# Tuning an antibody Fv against UPF0235 protein EA379_00945

The target was UPF0235 protein EA379_00945, from Planctomycetota: MTTIIEPQPDGAILLRVKAVPGARRDAIAGPLGDRLKVRVSAPPEGGRANAAICAMVAAALGVRQRDVEVVSGRSAPEKSLRVRGAPADAAARLGV

The starting Fv, with its heavy chain (HC) and light chain (LC) each numbered sequentially: VH: QVQLQESGPGLVKPSQTLSLTCTVSGDFETVFLWNWIRQPPGKGLEYIGYINKRGSTNYNPSLKSRVTISRDTSKNQFSLKLSSVTAADTAVYYCASLIQGYWGQGTLVTVSS VL: DVVMTQTPLSLPVTLGQPASISCKSSQSLLSRGGQTNLNWFQQRPGQSPKRLISLVSDRASGVPDRFSGSGSGTDFTLKISRVEAEDVGVYYCWQDLTASQTFGQGTKLEIK

A model of the two together, with the target as the first chain:
């Protein structure tokens, strides 16, 4: 069963997001089905949105931005991120 | 940048409930855990607990039976209630976004008859 | 709970000399994905704490390079290469690996 946060065998997590465009401020908005809704000011299909999403997730989890990587959906609003070094309470930090 | 400021009474009588509010301003969407920390005079920092943006809490186990942290999203505020206080609860109380490194200025709460 | 033990608790230092503060955790702070959740805060007299170092060694913005952090697993060190008068204060290690986050006891740095 697919979930917003999926543990990986190597200790990373896979984080499923939905990028929603047009925000004045980038924000993590909360669960939307099996994805975490994130608002971005940049177009969700572009690299600036990906960088902004990785930065927001890294800040929420207290990891480095380089530890958050878009692994699918780089040109789509539905994206999956691989996060290395996430804390035990990652769900609480993301509001999931 | 984010600013946090504590407010509430500086004097509380024993057995009463200590109640503080933290107001968060600036880029508050970047704050994911809202924390309370305290520091008894001349002593070290003691973590109290957090609340997240969806209202889930986590408390220091040694204080858990007396602590309630809540938030009011309409005012960008979160609050600490500590029940049944004694002189041992006298401390400077801070609100903080620990991961992002933002701290309030702190407010001294004295528990005294 | 993860217990964080700092040594020394009091550290008198001559201006211009190095200082070293140890922090030991009761369990490894290495997260599953390879990050180590150990941080340092500085609290100057009469002020709120401020973050000095995150993730063992990453200096916060504006922190001078005379401050450095190192360590792994359970054993961590904060070093100041040459102590200045403005460095007086209390230094805390802090772990945020667990939801019940914990601080060390603090190390009070003073000028002899």
């Amino acid at each position: 069963m697919t979930t917003i946060i999926e543990p990986q065998p190597d200790g990373a997590i896979l984080l499923r997001v939905k990028a929603v465009p047009g925000a004045r401020r980038d924000a993590i908005a909360g669960p939307l089905g099996d994805r975490l809704k994130v608002r971005v000011s940049a177009p969700p299909e572009g690299g600036r949105a990906n960088a902004a999403i990785c930065a927001m997730v890294a800040a929420a989890l207290g990891v480095r931005q380089r530890d958050v990587e878009v692994v699918s959906g780089r040109s789509a609003p539905e994206k999956s991120l691989r996060v290395r070094g996430a804390p035990a309470d990652a769900a609480a930090r993301l509001g999931v | 940048q984010v600013q946090l400021q504590e407010s509430g009474p500086g004097l509380v009588k024993p057995s009463q409930t200590l109640s503080l509010t933290c107001t968060v301003s600036g880029d508050f969407e970047t704050v994911f855990l809202w924390n309370w920390i305290r520091q008894p005079p001349g002593k070290g920092l003691e973590y109290i607990g957090y609340i997240n943006k969806r209202g889930s809490t986590n408390y220091n186990p040694s204080l858990k039976s007396r602590v309630t942290i809540s938030r009011d999203t309409s005012k960008n505020q979160f609050s600490l209630k500590l029940s049944s206080v004694t002189a041992a609860d006298t401390a400077v109380y801070y609100c903080a976004s620990l991961i992002q490194g933002y701290w309030g200025q702190g407010t001294l709460v004295t528990v005294s008859s | 709970d993860v217990v964080m033990t700092q040594t020394p608790l009091s550290l008198p230092v001559t201006l211009g000399q190095p200082a070293s503060i140890s922090c030991k955790s009761s369990q490894s702070l290495l997260s599953r994905g390879g990050q180590t959740n150990l941080n340092w805060f500085q609290q100057r007299p009469g002020q709120s704490p401020k973050r000095l170092i995150s993730l063992v060694s990453d200096r916060a913005s504006g922190v001078p390079d005379r401050f450095s952090g190192s360590g792994s697993g359970t054993d961590f060190t904060l070093k100041i290469s040459r102590v200045e008068a403005e460095d007086v204060g209390v230094y805390y290690c802090w772990q945020d690996l667990t939801a019940s986050q914990t601080f060390g006891q603090g190390t009070k740095l003073e000028i002899k």

Nothing was measured in a lab, so every structure and every effect on binding here is a computed prediction.

## 1. HC p.Gln100Trp

The first candidate replaced HC Gln100 in CDR-H3, which hydrogen-bonded to the backbone of Ala59 in a target helix. Once tryptophan was introduced, the predicted interaction was undermined. The new residue could not be placed reliably, perhaps because its large ring was hard to fit beside the helix.

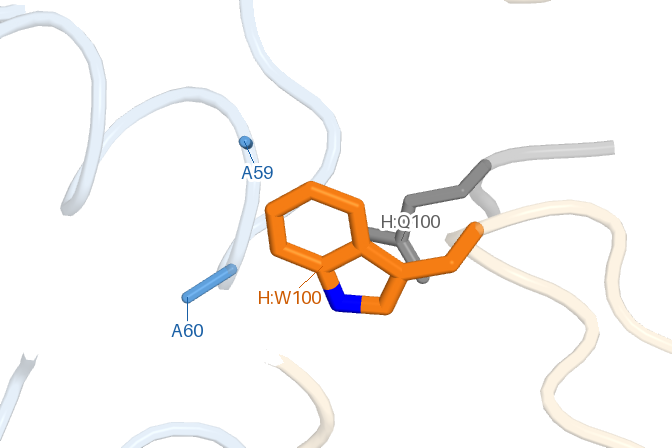
HC p.Gln100Trp, with the old side chain in gray, the new one in orange, and target Ala59 and Ala60 in blue. These views use one predicted model apiece and draw its polar contacts as dashes; only those that persist from model to model count as bonds in the text.

## 2. HC p.Gln100Lys

The same glutamine, bonded to target Ala59, was next exchanged for lysine. Within the binder, this change decreased predicted affinity, and the modelled pose was uncertain. Taken with the tryptophan result, this suggested that the site preferred a modest, neutral side chain to extra bulk or positive charge.

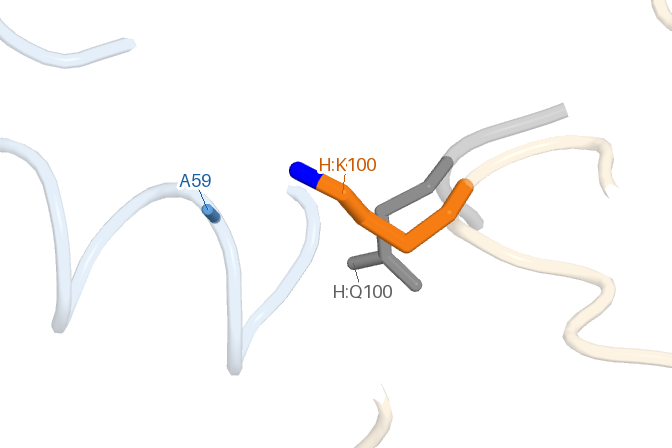
HC p.Gln100Lys beside target Ala59.

## 3. LC p.Ser31Asp

LC Ser31 in CDR-L1 rested against Gly85 in a target loop. If the binder took on aspartate here, its engagement was expected to be impaired. No dependable geometry emerged, but a negative charge may have been unwelcome near the loop's backbone carbonyls.

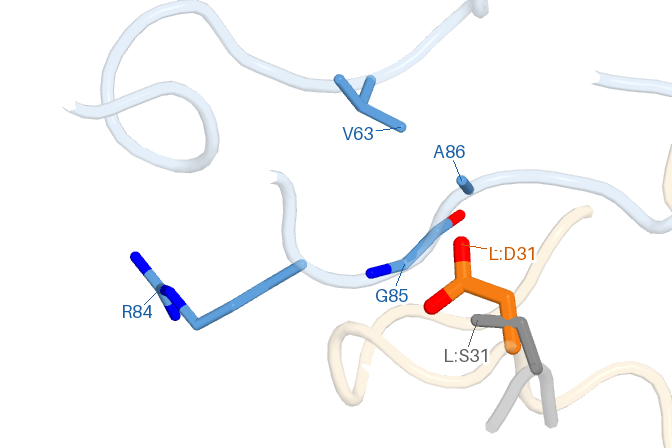
LC p.Ser31Asp, laid onto the earlier design's pose, with target Val63, Arg84, Gly85 and Ala86.

## 4. HC p.Tyr50Leu

HC Tyr50 in CDR-H2 hydrogen-bonded to target Asp89 and lay against target Ala92. Once it became leucine, the computed interaction weakened, leaving the starting design as the running best. Leucine's placement was unclear. It lacks both the hydroxyl and the flat ring of tyrosine, and either loss could have mattered.

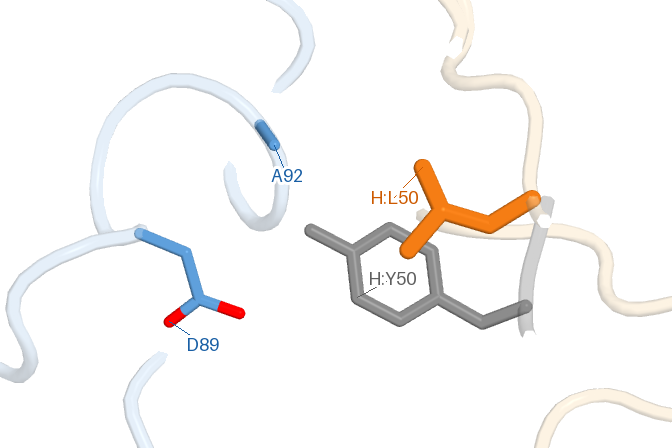
HC p.Tyr50Leu with target Asp89 and Ala92.

## 5. LC p.Gln35Asn

LC Gln35 in CDR-L1 hydrogen-bonded to target Arg64 and Asp67 and touched target Gly85. Within the binder, the change to asparagine greatly increased predicted affinity, and this candidate became the running best.

Asparagine retained the contacts with target Asp67 and Gly85, though this model showed no bond to Arg64. The contacts alone did not explain so large a gain. Being one methylene shorter, asparagine may have positioned the same amide with less strain or less loss of flexibility.

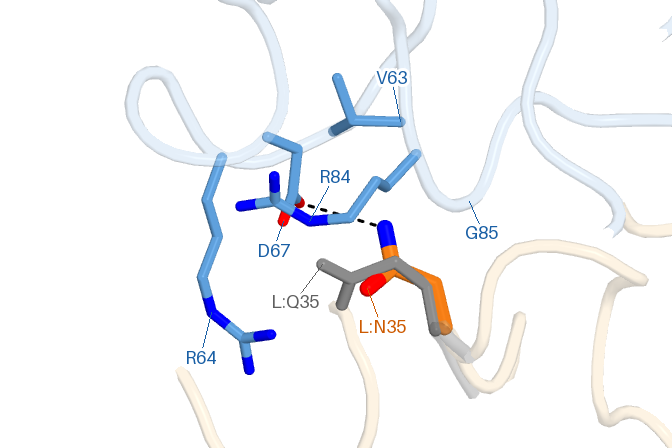
LC p.Gln35Asn among target Val63, Arg64, Asp67, Arg84 and Gly85.

## 6. HC p.Phe32Pro

HC Phe32 in CDR-H1 lay across target Ile28, Ala59 and Ala60. If the binder took on proline, its engagement was expected to be enhanced, and the substitution joined the running best.

Proline nestled against target Ala60 and Arg93, both in helices. Its compact, nonpolar ring may have suited that surface while stiffening the CDR. Meanwhile, HC Gln100 lost its bond to target Ala59, so that bond was apparently dispensable.

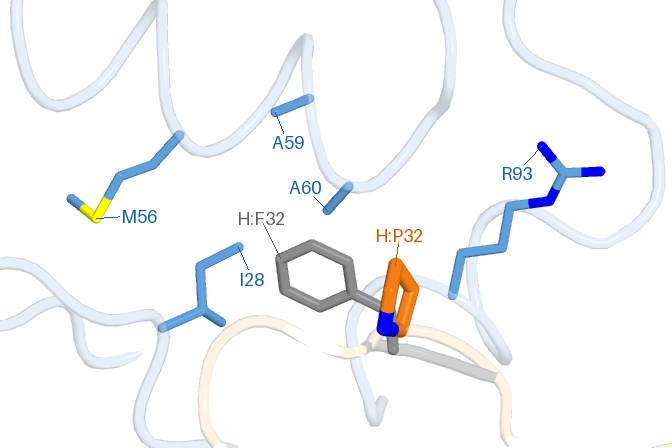
HC p.Phe32Pro with target Ile28, Met56, Ala59, Ala60 and Arg93.

## 7. HC p.Pro32Glu

The new HC Pro32, in contact with target Ala60 and Arg93, was then swapped for glutamate. Once this substitution was made, the predicted interaction was severely undermined. No trustworthy pose emerged, despite the prospect of pairing with an arginine. A flexible, charged side chain probably could not reproduce proline's compact fit.

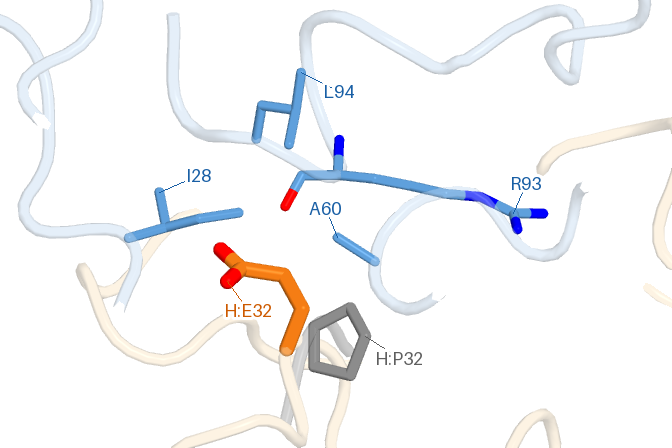
HC p.Pro32Glu with target Ile28, Ala60, Arg93 and Leu94.

## 8. HC p.Lys53Ile

HC Lys53 in CDR-H2 hydrogen-bonded to the backbone of Ile28 in a target strand. The change to isoleucine sharply decreased the binder's predicted affinity. Isoleucine leaned on target Gly95 instead, and HC Leu33 lost contact with target Ala92. A branched hydrocarbon cannot replace lysine's long-reaching hydrogen bond donor, which likely contributed to the loss.

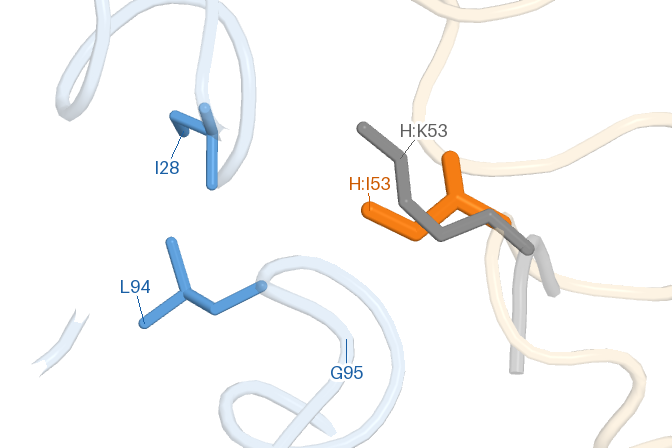
HC p.Lys53Ile near target Ile28, Leu94 and Gly95.

## 9. HC p.Tyr50Leu

This candidate repeated the leucine substitution on the updated running best, where HC Tyr50 still engaged target Asp89 and Ala92. If the binder took on leucine now, its engagement was expected to be badly impaired. The pose was again unresolved. Setbacks in both backgrounds suggested that tyrosine's combination of ring and hydroxyl mattered.

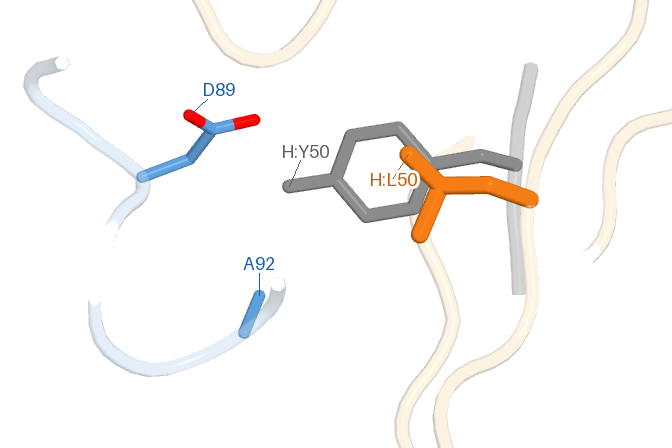
HC p.Tyr50Leu beside target Asp89 and Ala92.

## 10. LC p.Ser31Tyr

In the running best, LC Ser31 only grazed target Gly85 and Ala86. Once it became tyrosine, the predicted interaction was roughly preserved, and the substitution was not carried forward. The ring stretched along target Ala86, Pro87 and Ala88 without evident benefit. This position seemed to tolerate neutral bulk more readily than aspartate's charge, although the two were tried in different backgrounds.

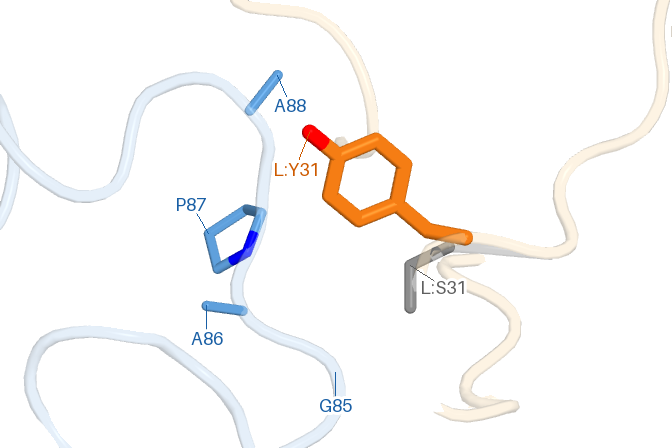
LC p.Ser31Tyr with target Gly85, Ala86, Pro87 and Ala88.

## 11. HC p.Asn52Phe

HC Asn52 in CDR-H2 sat against target Ala92 and hydrogen-bonded to its backbone. Within the binder, the change to phenylalanine greatly decreased computed affinity. The ring's location remained uncertain, but it could not supply that hydrogen bond and may have crowded the target helix.

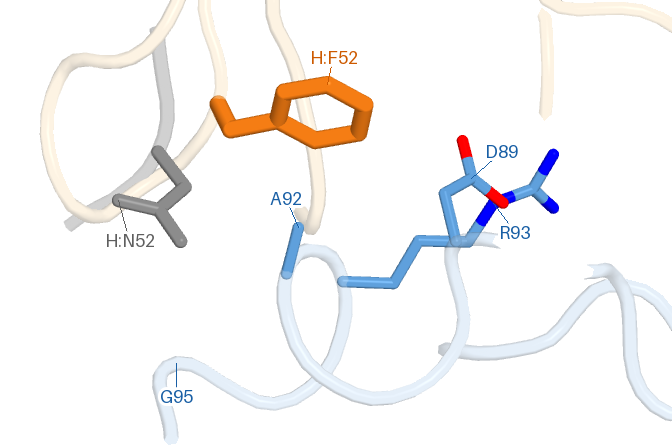
HC p.Asn52Phe among target Asp89, Ala92, Arg93 and Gly95.

## 12. LC p.Asn35Tyr

LC Asn35 hydrogen-bonded to target Asp67 and rested on target Gly85. If the binder took on tyrosine here, its engagement was expected to be severely impaired.

Yet tyrosine kept those contacts and also pressed against target Asp67 and Arg84, while HC Glu29 gained a salt bridge to target Arg25. The contacts did not account for the drop. Since asparagine outranked both glutamine and tyrosine, the site probably preferred a short polar side chain.

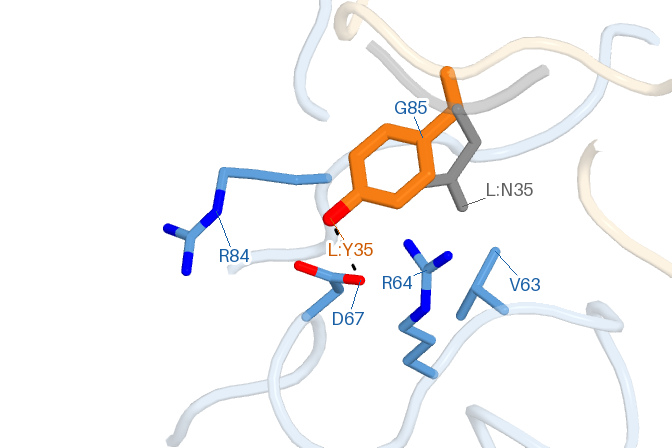
LC p.Asn35Tyr with target Val63, Arg64, Asp67, Arg84 and Gly85.

## 13. HC p.Ile99Thr

HC Ile99 in CDR-H3 leaned against target Arg93. Once threonine replaced it, the modelled interaction was undermined. Threonine made only glancing contact with target Ala59 and Arg93, suggesting that the larger, nonpolar isoleucine covered the arginine's side chain better.

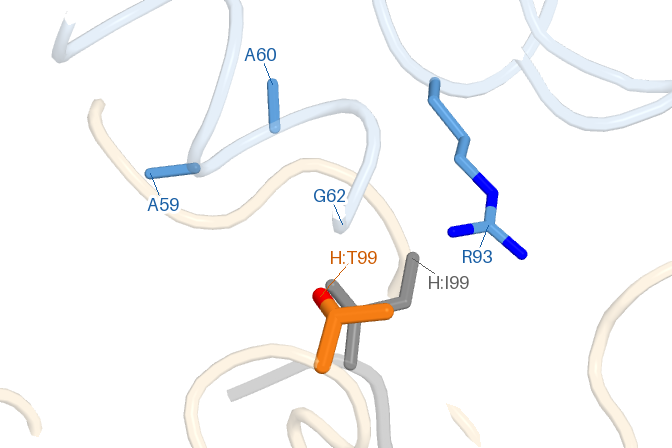
HC p.Ile99Thr near target Ala59, Ala60, Gly62 and Arg93.

## 14. LC p.Asn37Phe

LC Asn37 in CDR-L1 scarcely reached target Pro87. Within the binder, the change to phenylalanine increased predicted affinity, and this candidate became the running best.

The ring settled against target Val63, Gly85, Ala86 and Pro87. Nearby, LC Ser31 and the backbone of LC Gly33 gained hydrogen bonds to the backbone of target Gly85, as did LC Asn35 to the backbone of target Arg84. Covering this largely nonpolar patch may have seated the whole CDR more closely on the target loop.

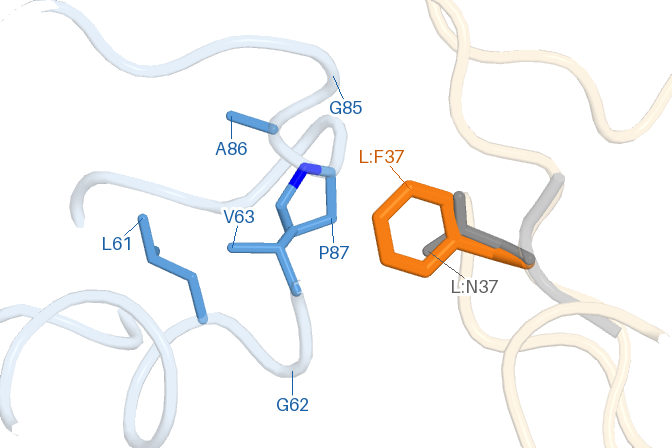
LC p.Asn37Phe with target Leu61, Gly62, Val63, Gly85, Ala86 and Pro87.

## 15. LC p.Gly33Tyr

LC Gly33 in CDR-L1 now shared a backbone-to-backbone hydrogen bond with target Gly85. If the binder took on tyrosine, its engagement was expected to suffer. Tyrosine instead bonded to the backbone of target Asp10 and touched target Asp10 and Gly11. Glycine's flexibility probably allowed the close approach to Gly85, and the new contacts apparently did not compensate.

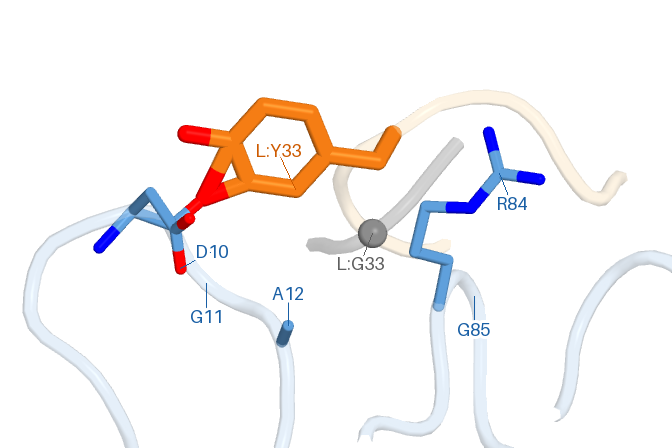
LC p.Gly33Tyr with target Asp10, Gly11, Ala12, Arg84 and Gly85.

## 16. LC p.Leu97Gly

LC Leu97 in CDR-L3 hydrogen-bonded through its backbone to that of target Ala88. Once it became glycine, the predicted interaction was about the same, and the running best kept leucine. The bond survived, which may explain why the side chain seemed expendable. LC Ser31 and Gly33 did lose their contacts with target Gly85, however, so losing the Gly33 bond may not fully explain the previous candidate's decline.

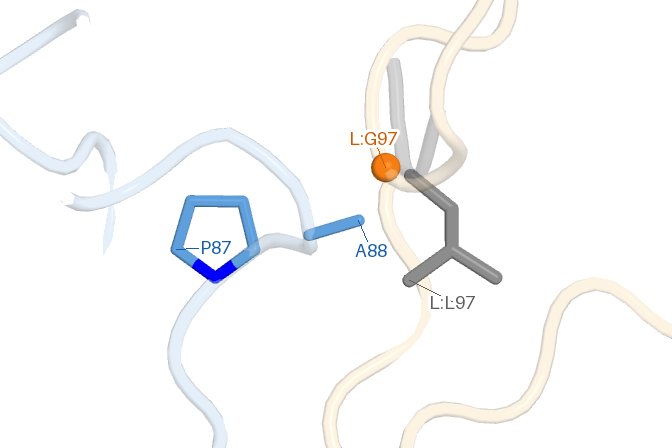
LC p.Leu97Gly beside target Pro87 and Ala88.

## 17. HC p.Asp27Glu

HC Asp27 in CDR-H1 formed a salt bridge with Arg25 in a target loop. The change to glutamate left the binder's predicted affinity essentially unaltered and was not retained. Glutamate kept the bridge and lay along the arginine, while HC Glu29 lost its bridge to target Arg39 and HC Leu33 lost contact with target Ala92. Either acid seemed adequate, perhaps because gains and losses offset each other.

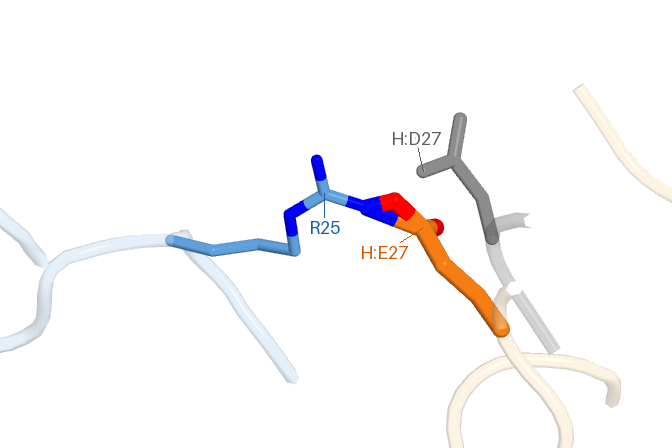
HC p.Asp27Glu with target Arg25.

## 18. LC p.Arg32Tyr

LC Arg32 in CDR-L1 rested against Gly11 in a target strand. If the binder took on tyrosine, its engagement was expected to be preserved, and the running best stayed unchanged. Tyrosine touched the same glycine, suggesting that this contact did not depend on a positive charge.

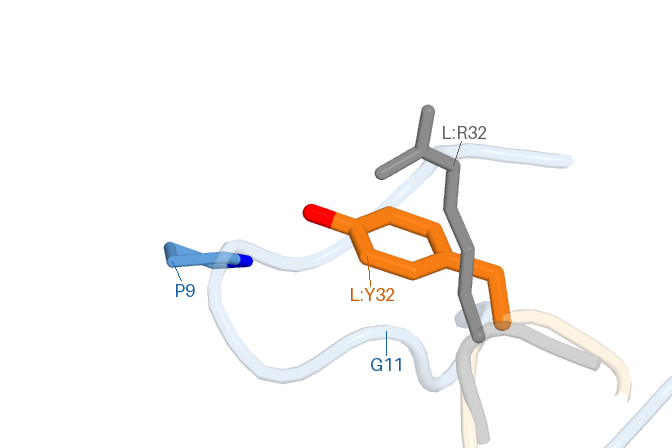
LC p.Arg32Tyr near target Pro9 and Gly11.

## The final design

The best design overall was candidate 14, carrying LC p.Gln35Asn, HC p.Phe32Pro and LC p.Asn37Phe. Its predicted binding ranked far above the starting design's, and its interface was modelled with confidence.

Its sequence was: VH: QVQLQESGPGLVKPSQTLSLTCTVSGDFETVPLWNWIRQPPGKGLEYIGYINKRGSTNYNPSLKSRVTISRDTSKNQFSLKLSSVTAADTAVYYCASLIQGYWGQGTLVTVSS VL: DVVMTQTPLSLPVTLGQPASISCKSSQSLLSRGGNTFLNWFQQRPGQSPKRLISLVSDRASGVPDRFSGSGSGTDFTLKISRVEAEDVGVYYCWQDLTASQTFGQGTKLEIK

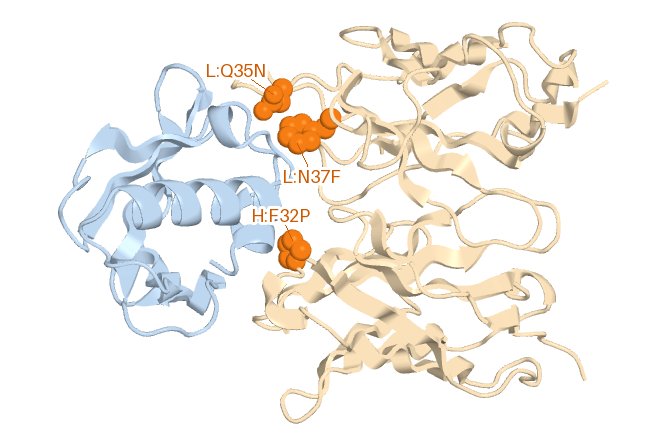
The whole final complex, with the target in pale blue, the binder in pale orange, and side chains that differ from the start as orange spheres.

## What this target wants from a binder

Along the target loop from Arg84 to Ala88, the predictions favored backbone hydrogen bonds alongside nonpolar contact. That meant a short amide at LC 35, which also reached target Arg64 and Asp67, a phenyl ring at LC 37, and glycine at LC 33.

Around target Asp89, Ala92 and Arg93, they favored tyrosine at HC 50, a small hydrogen-bonding amide at HC 52, compact proline at HC 32 and hydrophobic isoleucine at HC 99. At HC 53, they favored lysine's long reach to the backbone of target Ile28.

In the final model, acidic residues met the target's arginines: HC Asp27 paired with Arg25, HC Glu29 with Arg39, LC Asp58 with Arg64 and LC Asp96 with Arg93. Only the first was varied, and it accepted either acid. LC 31 and LC 32 tolerated tyrosine, and LC 97 tolerated glycine.

The predictions disfavored aromatic bulk at HC 52, HC 100, LC 33 and LC 35, acids at HC 32 and LC 31, lysine at HC 100, and aliphatic replacements for the hydrogen-bonding side chains at HC 50 and HC 53. Overall, they favored matching each side chain's size and chemistry to its site over simply adding contacts.